An isoleucine with two acidic neighbours begins a short loop between strands of the target, a cupin domain-containing protein from Bacillaceae. A nanobody binder is modelled against this loop and the strands nearby. Structures and outcomes here are all computed, so every verdict rests on prediction and none on an assay.

Target: MSISYQKTLNSKQVEVFISNMEETKWEPFVVEGMELGQAHVLRTDIETGTVSGLWKHSPEEHPDGMPFLIHGNETFYVLQGSAELYTPDGEVIQLKKGDMFSGSDGFSATWKTTAPFIKFYTISSAK

Starting nanobody: DVQLVESGGGLVQPGGSLRLSCAASESISKFLFLAWYRQGPGEQRELVAVIIRGVKNEYADSVKGRFTISRDNAKNMVYLLMSNLRPEDTAVYYCNRLSPDPWGQGTQVTVSS

Here is the predicted structure of the unmutated complex.
Amino acid sequence: MSISYQKTLNSKQVEVFISNMEETKWEPFVVEGMELGQAHVLRTDIETGTVSGLWKHSPEEHPDGMPFLIHGNETFYVLQGSAELYTPDGEVIQLKKGDMFSGSDGFSATWKTTAPFIKFYTISSAK
Amino acid sequence: DVQLVESGGGLVQPGGSLRLSCAASESISKFLFLAWYRQGPGEQRELVAVIIRGVKNEYADSVKGRFTISRDNAKNMVYLLMSNLRPEDTAVYYCNRLSPDPWGQGTQVTVSS
């Protein structure tokens, strides 16, 4: 459900976005021609350079892993499942339900989903 | 700093088509947003179209169905394909990866019979 109203003093439209994970329509998340999971975008705010939404992925989609590269900043909360991040320097980051992750511009890893995974994310552009 | 240089503008008749190009000085694959803006005479600059990494492209209502934004990461290019052009599309067009990055010179599009 999306709600919009206009703030008279500032002339800027005020927007509120609400959705429910159990009622979410998933769309392919496609980067450079490759489907890297599925997403439900809650909100895109081009003026502040932010995108928020849900992303999901299954172990069978990319059994050997896939690139995970942060451009800007990304913060997410793990709603379901588990994954592993393999960094170029050999570190392994374990992610599971309930974890919160925040990474800055340039973070790079191989993402391997190990159980059906859902996260709520907010991504902001680099400046 | 990334430099973005617009080209491909010109004079075109109403109903015509034109493809604008935006050349980047470095890899564009890392950018979350890549956008085209335009500024008509006496108007404020407005967002026309945007590529958001991984998600569906978005368009201003005035150009939906007529304009298509795209990217070619191998060439470090962003494009705006404009179809069924109208006089009100007359503007200087700019590409940018998001404010507050410096604006380029832009490319003039004039739609006139």
């Amino acid at each position: 459900m999306s709600i919009s109203y206009q703030k008279t003093l500032n002339s800027k439209q005020v927007e509120v976005f609400i959705s429910n994970m159990e009622e979410t329509k998933w769309e392919p998340f496609v980067v450079e021609g490759m489907e890297l999971g599925q997403a439900h975008v809650l909100r895109t705010d081009i003026e502040t350079g932010t995108v928020s939404g849900l992303w999901k992925h299954s172990p069978e989609e990319h059994p050997d892993g896939m690139p995970f590269l942060i451009h800007g900043n990304e913060t997410f909360y793990v709603l379901q499942g588990s994954a592993e991040l393999y960094t170029p320097d050999g570190e392994v980051i374990q992610l599971k339900k309930g974890d919160m992750f925040s990474g800055s511009d340039g973070f790079s890893a191989t993402w391997k989903t190990t159980a059906p995974f859902i996260k709520f994310y907010t991504i902001s552009s680099a400046k | 700093d990334v430099q973005l240089v617009e080209s491909g503008g010109g004079l075109v008749q109403p109903g015509g088509s034109l493809r604008l190009s935006c050349a980047a000085s470095e890899s564009i694959s890392k950018f979350l947003f890549l956008a085209w803006y335009r500024q008509g005479p006496g108007e404020q600059r407005e967002l026309v179209a945007v590529i958001i990494r991984g998600v569906k492209n978005e368009y201003a209502d005035s150009v939906k169905g007529r304009f298509t934004i795209s990217r070619d990461n191998a060439k470090n290019m962003v494009y705006l394909l404009m179809s069924n052009l109208r006089p009100e599309d007359t503007a200087v067009y700019y590409c940018n990866r998001l404010s507050p990055d410096p604006w380029g010179q832009g490319t003039q599009v004039t739609v006139s019979s």

Numbering runs sequentially along each chain, not by an antibody scheme, and substitutions are always in the binder. The starting design, which serves as the first lead, gathers F33, L47, V50 and L98 around that isoleucine, target I46.

The first variant carries L32V and R53Q. In CDR1, L32 rests on target I123 and S125, while R53 in CDR2 grazes target F29, V31, L69 and H71. As a result of the pair, predicted affinity is lost. No reliable pose emerges; valine may be too short to reach I123, but either substitution could be responsible.

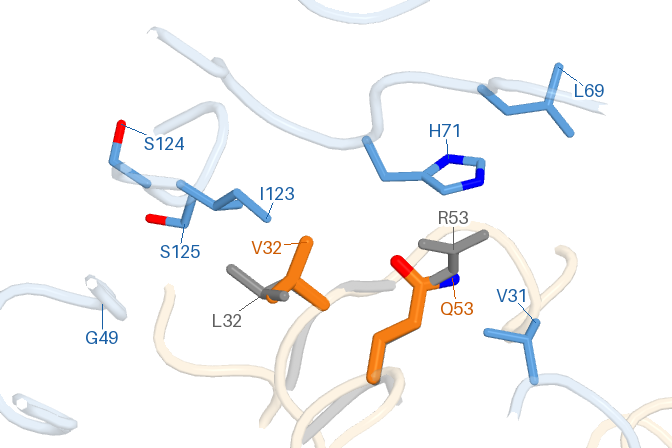
L32V and R53Q near target V31, H71, I123 and S125, with old side chains gray, new ones orange and target residues blue. Throughout, dashed lines are the polar contacts of just the one model drawn; a bond that most other predictions lack is treated as absent in the text.

Next come F33Y and I52L. F33 lies against target T44, I46, G49 and V51, and I52 in CDR2 meets T44. This variant falls far below the current lead in predicted binding. The model cannot place it with confidence, so perhaps the added hydroxyl or the shifted branch fits poorly near T44.

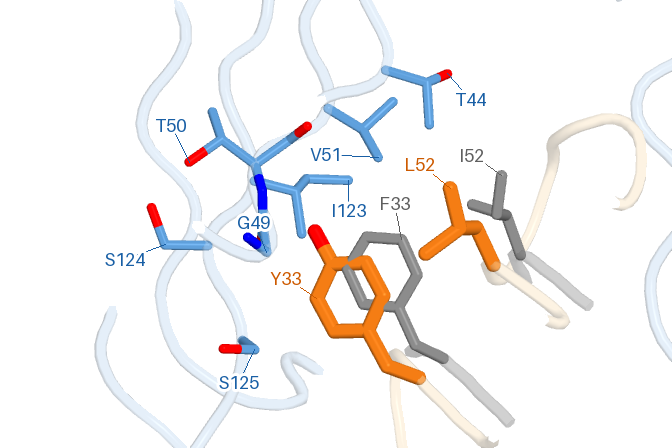
F33Y and I52L near target T44, G49, T50 and V51.

K30W replaces a CDR1 lysine that leans on target H71, and S99A replaces a CDR3 serine with no steady partner. Together they make predicted binding stronger, and both enter the current lead. W30 spreads over target V31, L36, P67 and L69, A99 meets S125, and binder F31 takes over at H71. Burying an indole on that nonpolar patch plausibly helps, though its share is not isolated.

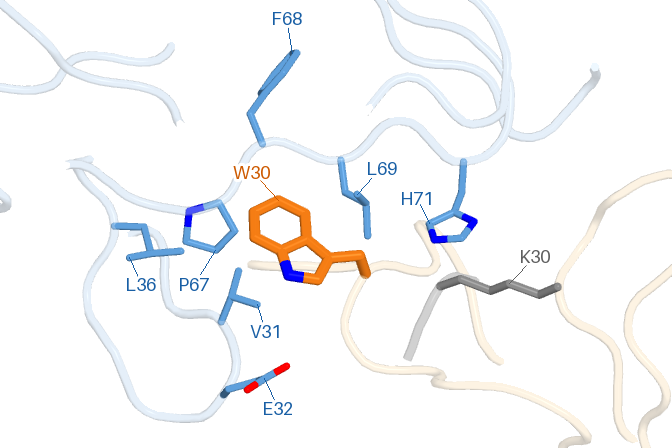
K30W near target V31, L36, P67, L69 and H71.

W30K takes the tryptophan off that patch, while V55A shortens a CDR2 valine that only brushes target V41. When they are introduced, the modelled complex is far weaker, with no dependable pose. The starting design docked with K30, so the smaller residue at 55 may contribute too.

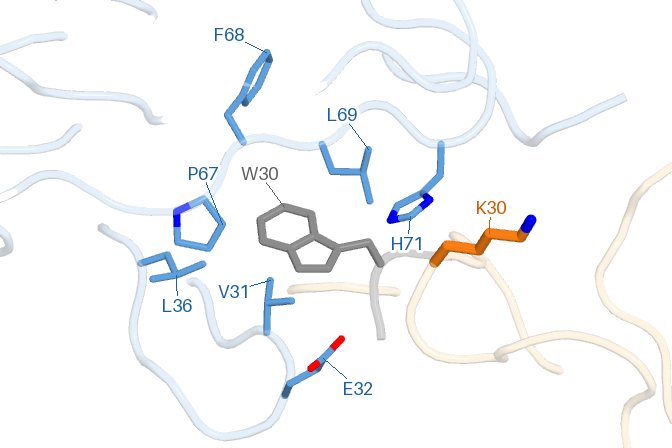
W30K near target V31, L36, P67 and L69.

F33W enlarges the ring lying on target T44, G49, T50 and V51, and G54E replaces a CDR2 glycine skimming target P28, F29 and V30. Much predicted affinity is lost as a result. The binder finds no convincing position, possibly because both places are too cramped for added bulk.

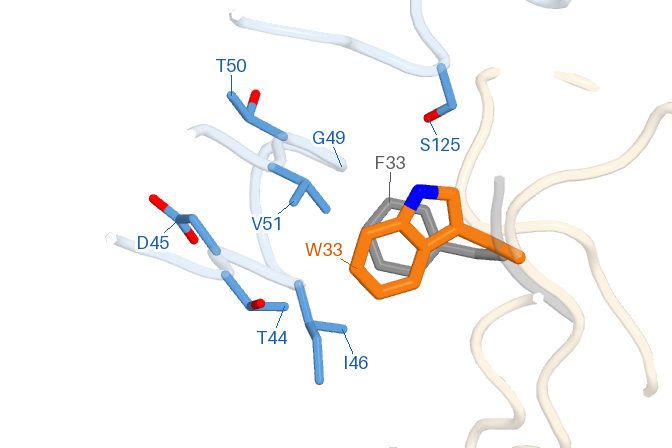
F33W near target T44, I46, G49 and V51, with the variant laid onto the earlier design's pose.

L98G and P100N both alter CDR3. L98 contacts target I46 and hydrogen-bonds through backbone to S125, while P100 lightly touches target S125, A126 and K127. This binder is predicted to outperform the current lead, and replaces it. G98 makes little contact, but N100 forms a backbone hydrogen bond with target E47, and A99 now pairs with the backbone of I46 and E47. Binder Y37 reaches I46, and W30 moves to target H71. Glycine's flexibility and the amide hydrogen that proline lacked may let CDR3 lie along the target loop.

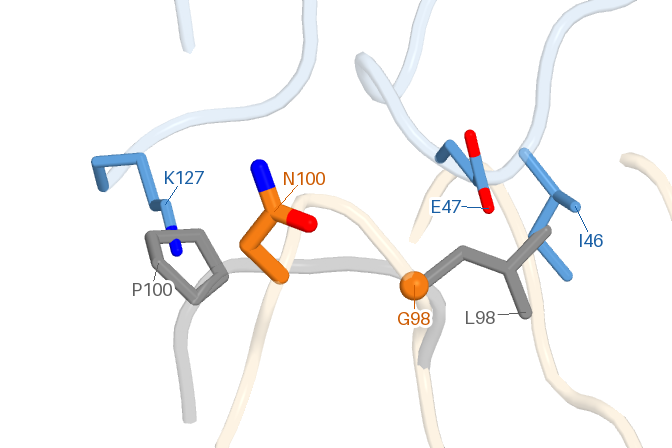
L98G and P100N near target I46, E47 and K127, with the old binder laid onto the new pose.

L32P replaces a leucine now seated on target T50, V51 and I123. Its partner A99V alters the alanine bonded to target I46, E47 and K127. They make predicted binding much weaker. The pose shifts, P32 sits against target H71 and I123, and V99 loses the backbone bonds. A rigid proline or a beta-branched valine could each disturb its loop.

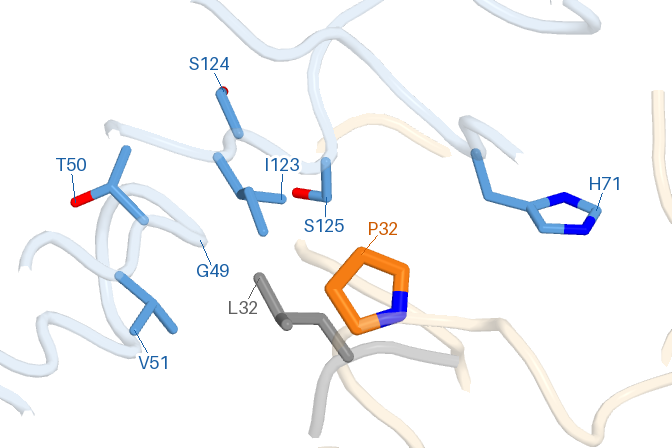
L32P near target T50, V51, H71 and I123.

G98T adds a side chain where glycine just brushes target I46, and A99Y puts a ring at the backbone-paired alanine. With these introduced, the predicted complex is weaker. T98 meets target G49 and Y99 rests on E47, but the backbone bonds from 99 disappear, as does binder D101's salt bridge to target K127. Larger residues seem to hold CDR3 away from the loop.

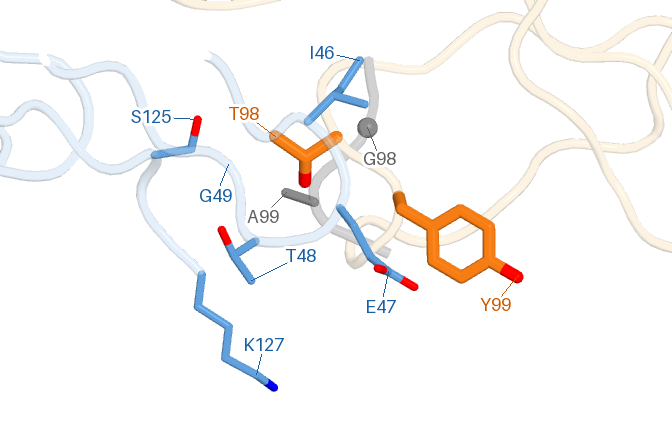
G98T and A99Y near target I46, E47, G49 and K127.

L32Y changes the leucine on target T50, V51 and I123, and D101G removes the CDR3 carboxylate paired with target K127. The result is a large loss of predicted affinity. Y32 contacts target H71 and I123, G101 has no steady partner, and binder D1 pairs with K127 instead. W30 leaves H71 and G54 loses a backbone bond to target V30, suggesting that tyrosine may crowd its neighbours.

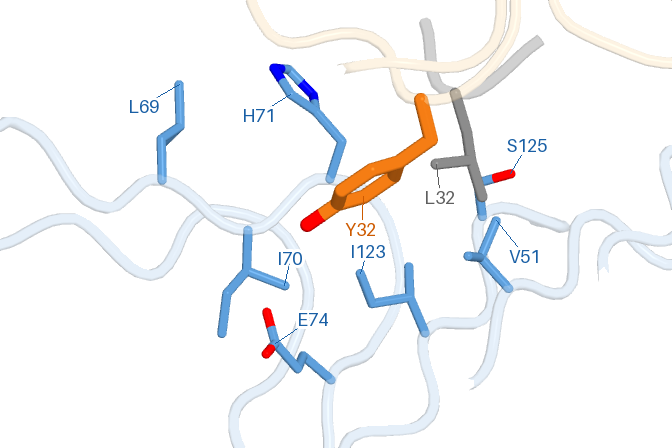
L32Y near target V51, L69, H71 and I123.

L32F tries another ring at that leucine's seat, alongside R53F, where arginine scarcely reaches target F29. This variant underperforms the current lead in predicted binding. F32 touches target V51, I123, A126 and K127, with a backbone bond to K127, and F53 covers target F29 and V31. However, F33 loses target D45 and T50, so the new contacts may come at the expense of its fit.

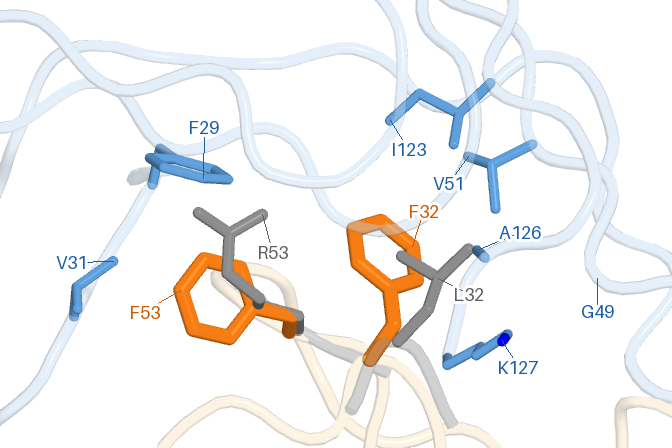
L32F and R53F near target F29, V31, V51, I123 and K127.

F33S removes the ring spanning target T44 to I46 and G49 to V51, while R53Q changes the arginine at the edge of target F29. They make predicted binding far weaker, and no trustworthy pose remains. Serine probably leaves that broad surface uncovered, although Q53 also featured in an earlier setback.

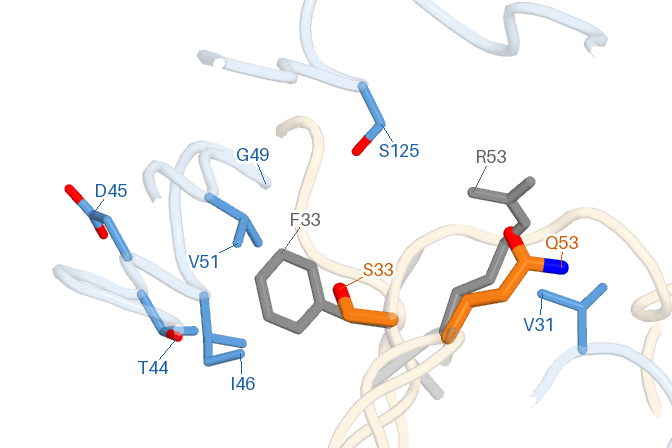
F33S and R53Q near target V31, T44, I46, G49 and V51.

F33N puts an amide in place of the same ring, and A99L enlarges the alanine beside target I46, E47 and K127. When both are introduced, the computed complex is much weaker. Its placement is uncertain; lost nonpolar cover at 33 and crowding at 99 are both plausible causes.

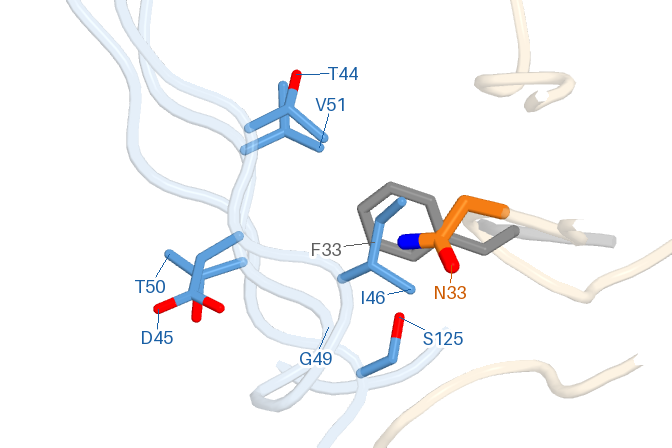
F33N near target T44, D45, I46, G49 and V51.

W30S shrinks the residue on target H71, and F33H offers a smaller, polar ring to the surface around target I46. Predicted affinity drops sharply as a result. S30 makes a backbone hydrogen bond to H71, but H33 keeps only I46 and G49, and A99 loses its bond to I46. Both substitutions likely bury less surface.

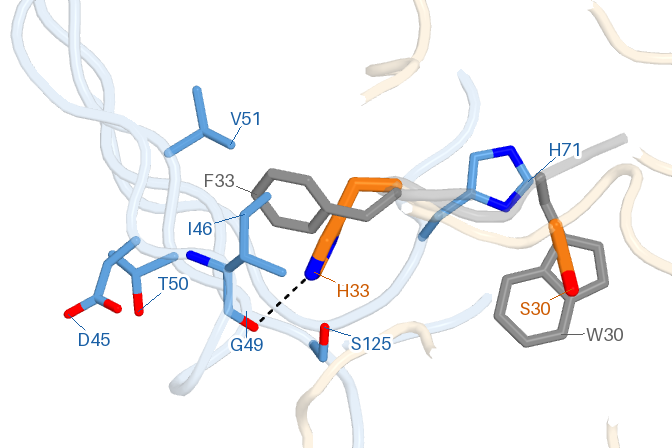
W30S and F33H near target I46, G49, V51 and H71.

F33S again strips the ring from target T44, I46 and their neighbours, now with G54Y at the glycine bonded to the backbone of target V30. This binder is predicted to trail the current lead by a wide margin. With no credible pose, the missing ring at 33 cannot be separated from possible crowding at 54.

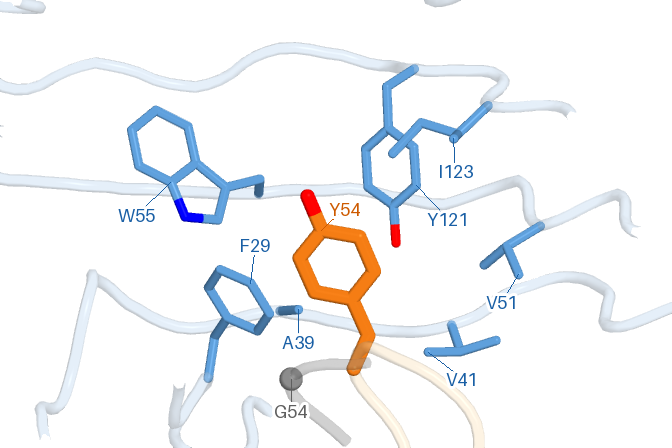
G54Y near target F29, A39, V41 and V51.

G54M and N100I replace residues that make backbone bonds to target V30 and E47, respectively. They make predicted binding far weaker. The binder shifts and both bonds vanish, with M54 lying on target F29 and I100 on target S125 and A126. Nonpolar contact apparently compensates poorly for the lost backbone pairing.

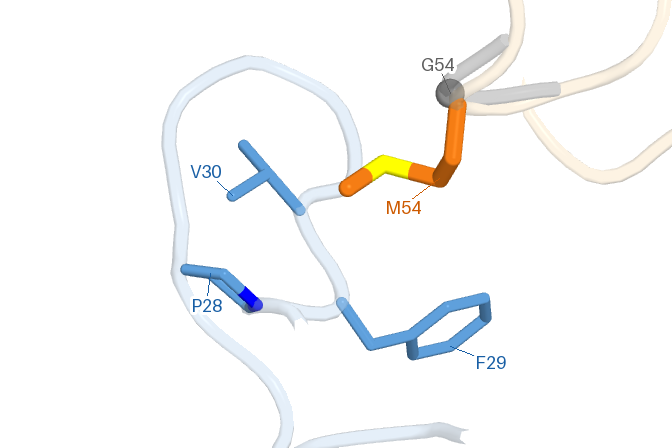
G54M near target P28, F29 and V30, with the old binder laid onto the new pose.

V55L lengthens the valine on target V41, and D101A removes the salt bridge to target K127. When they are introduced, the predicted complex is tighter, and this variant becomes the current lead. L55 reaches target F29 as well as V41, A101 has no steady partner, and binder V50 regains target I46 as Y37 leaves it. Leucine's reach is a likely contributor, and the salt bridge appears dispensable here.

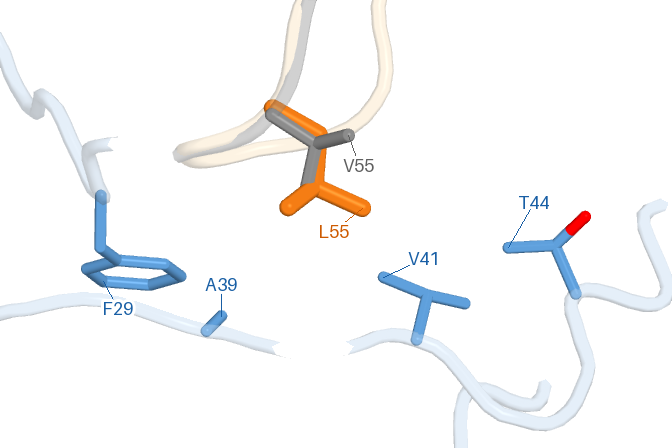
V55L near target F29, A39, V41 and T44.

The best design overall carries K30W, V55L, L98G, S99A, P100N and D101A. It is predicted to bind far better than the start, with moderate confidence in its interface.

Final nanobody: DVQLVESGGGLVQPGGSLRLSCAASESISWFLFLAWYRQGPGEQRELVAVIIRGLKNEYADSVKGRFTISRDNAKNMVYLLMSNLRPEDTAVYYCNRGANAPWGQGTQVTVSS

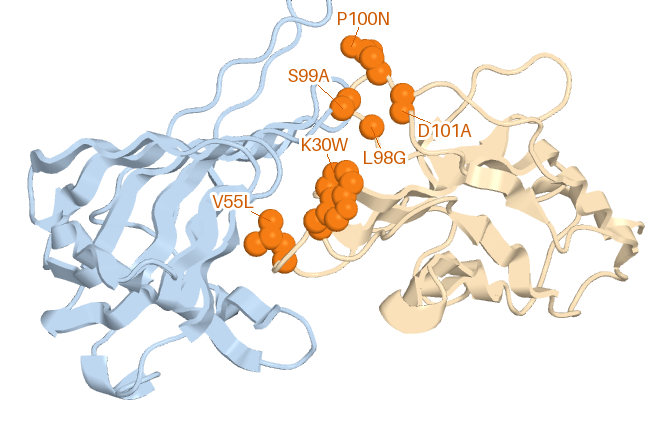
The whole final complex, with the target pale blue, the binder pale orange and side chains differing from the start as orange spheres.

The predictions favor nonpolar cover around target I46, supplied by binder F33, L47 and V50, with I52 on neighbouring T44. They also favor leucine at 32 on target T50, V51 and I123, leucine at 55 on F29 and V41, and tryptophan at 30 near H71. Binder K56 adds a salt bridge to target E27, and R97 a hydrogen bond to the backbone of A126, though neither position was varied.

Where backbones pair, the predictions favor small residues: glycine at 54 against target V30, and G98, A99 and N100 along I46 and E47. They disfavor replacing F33 or L32, adding a side chain at 54, and enlarging 99. Because every substitution came with a partner, these preferences are inferred from pairs, and the most consistent is to keep phenylalanine at 33.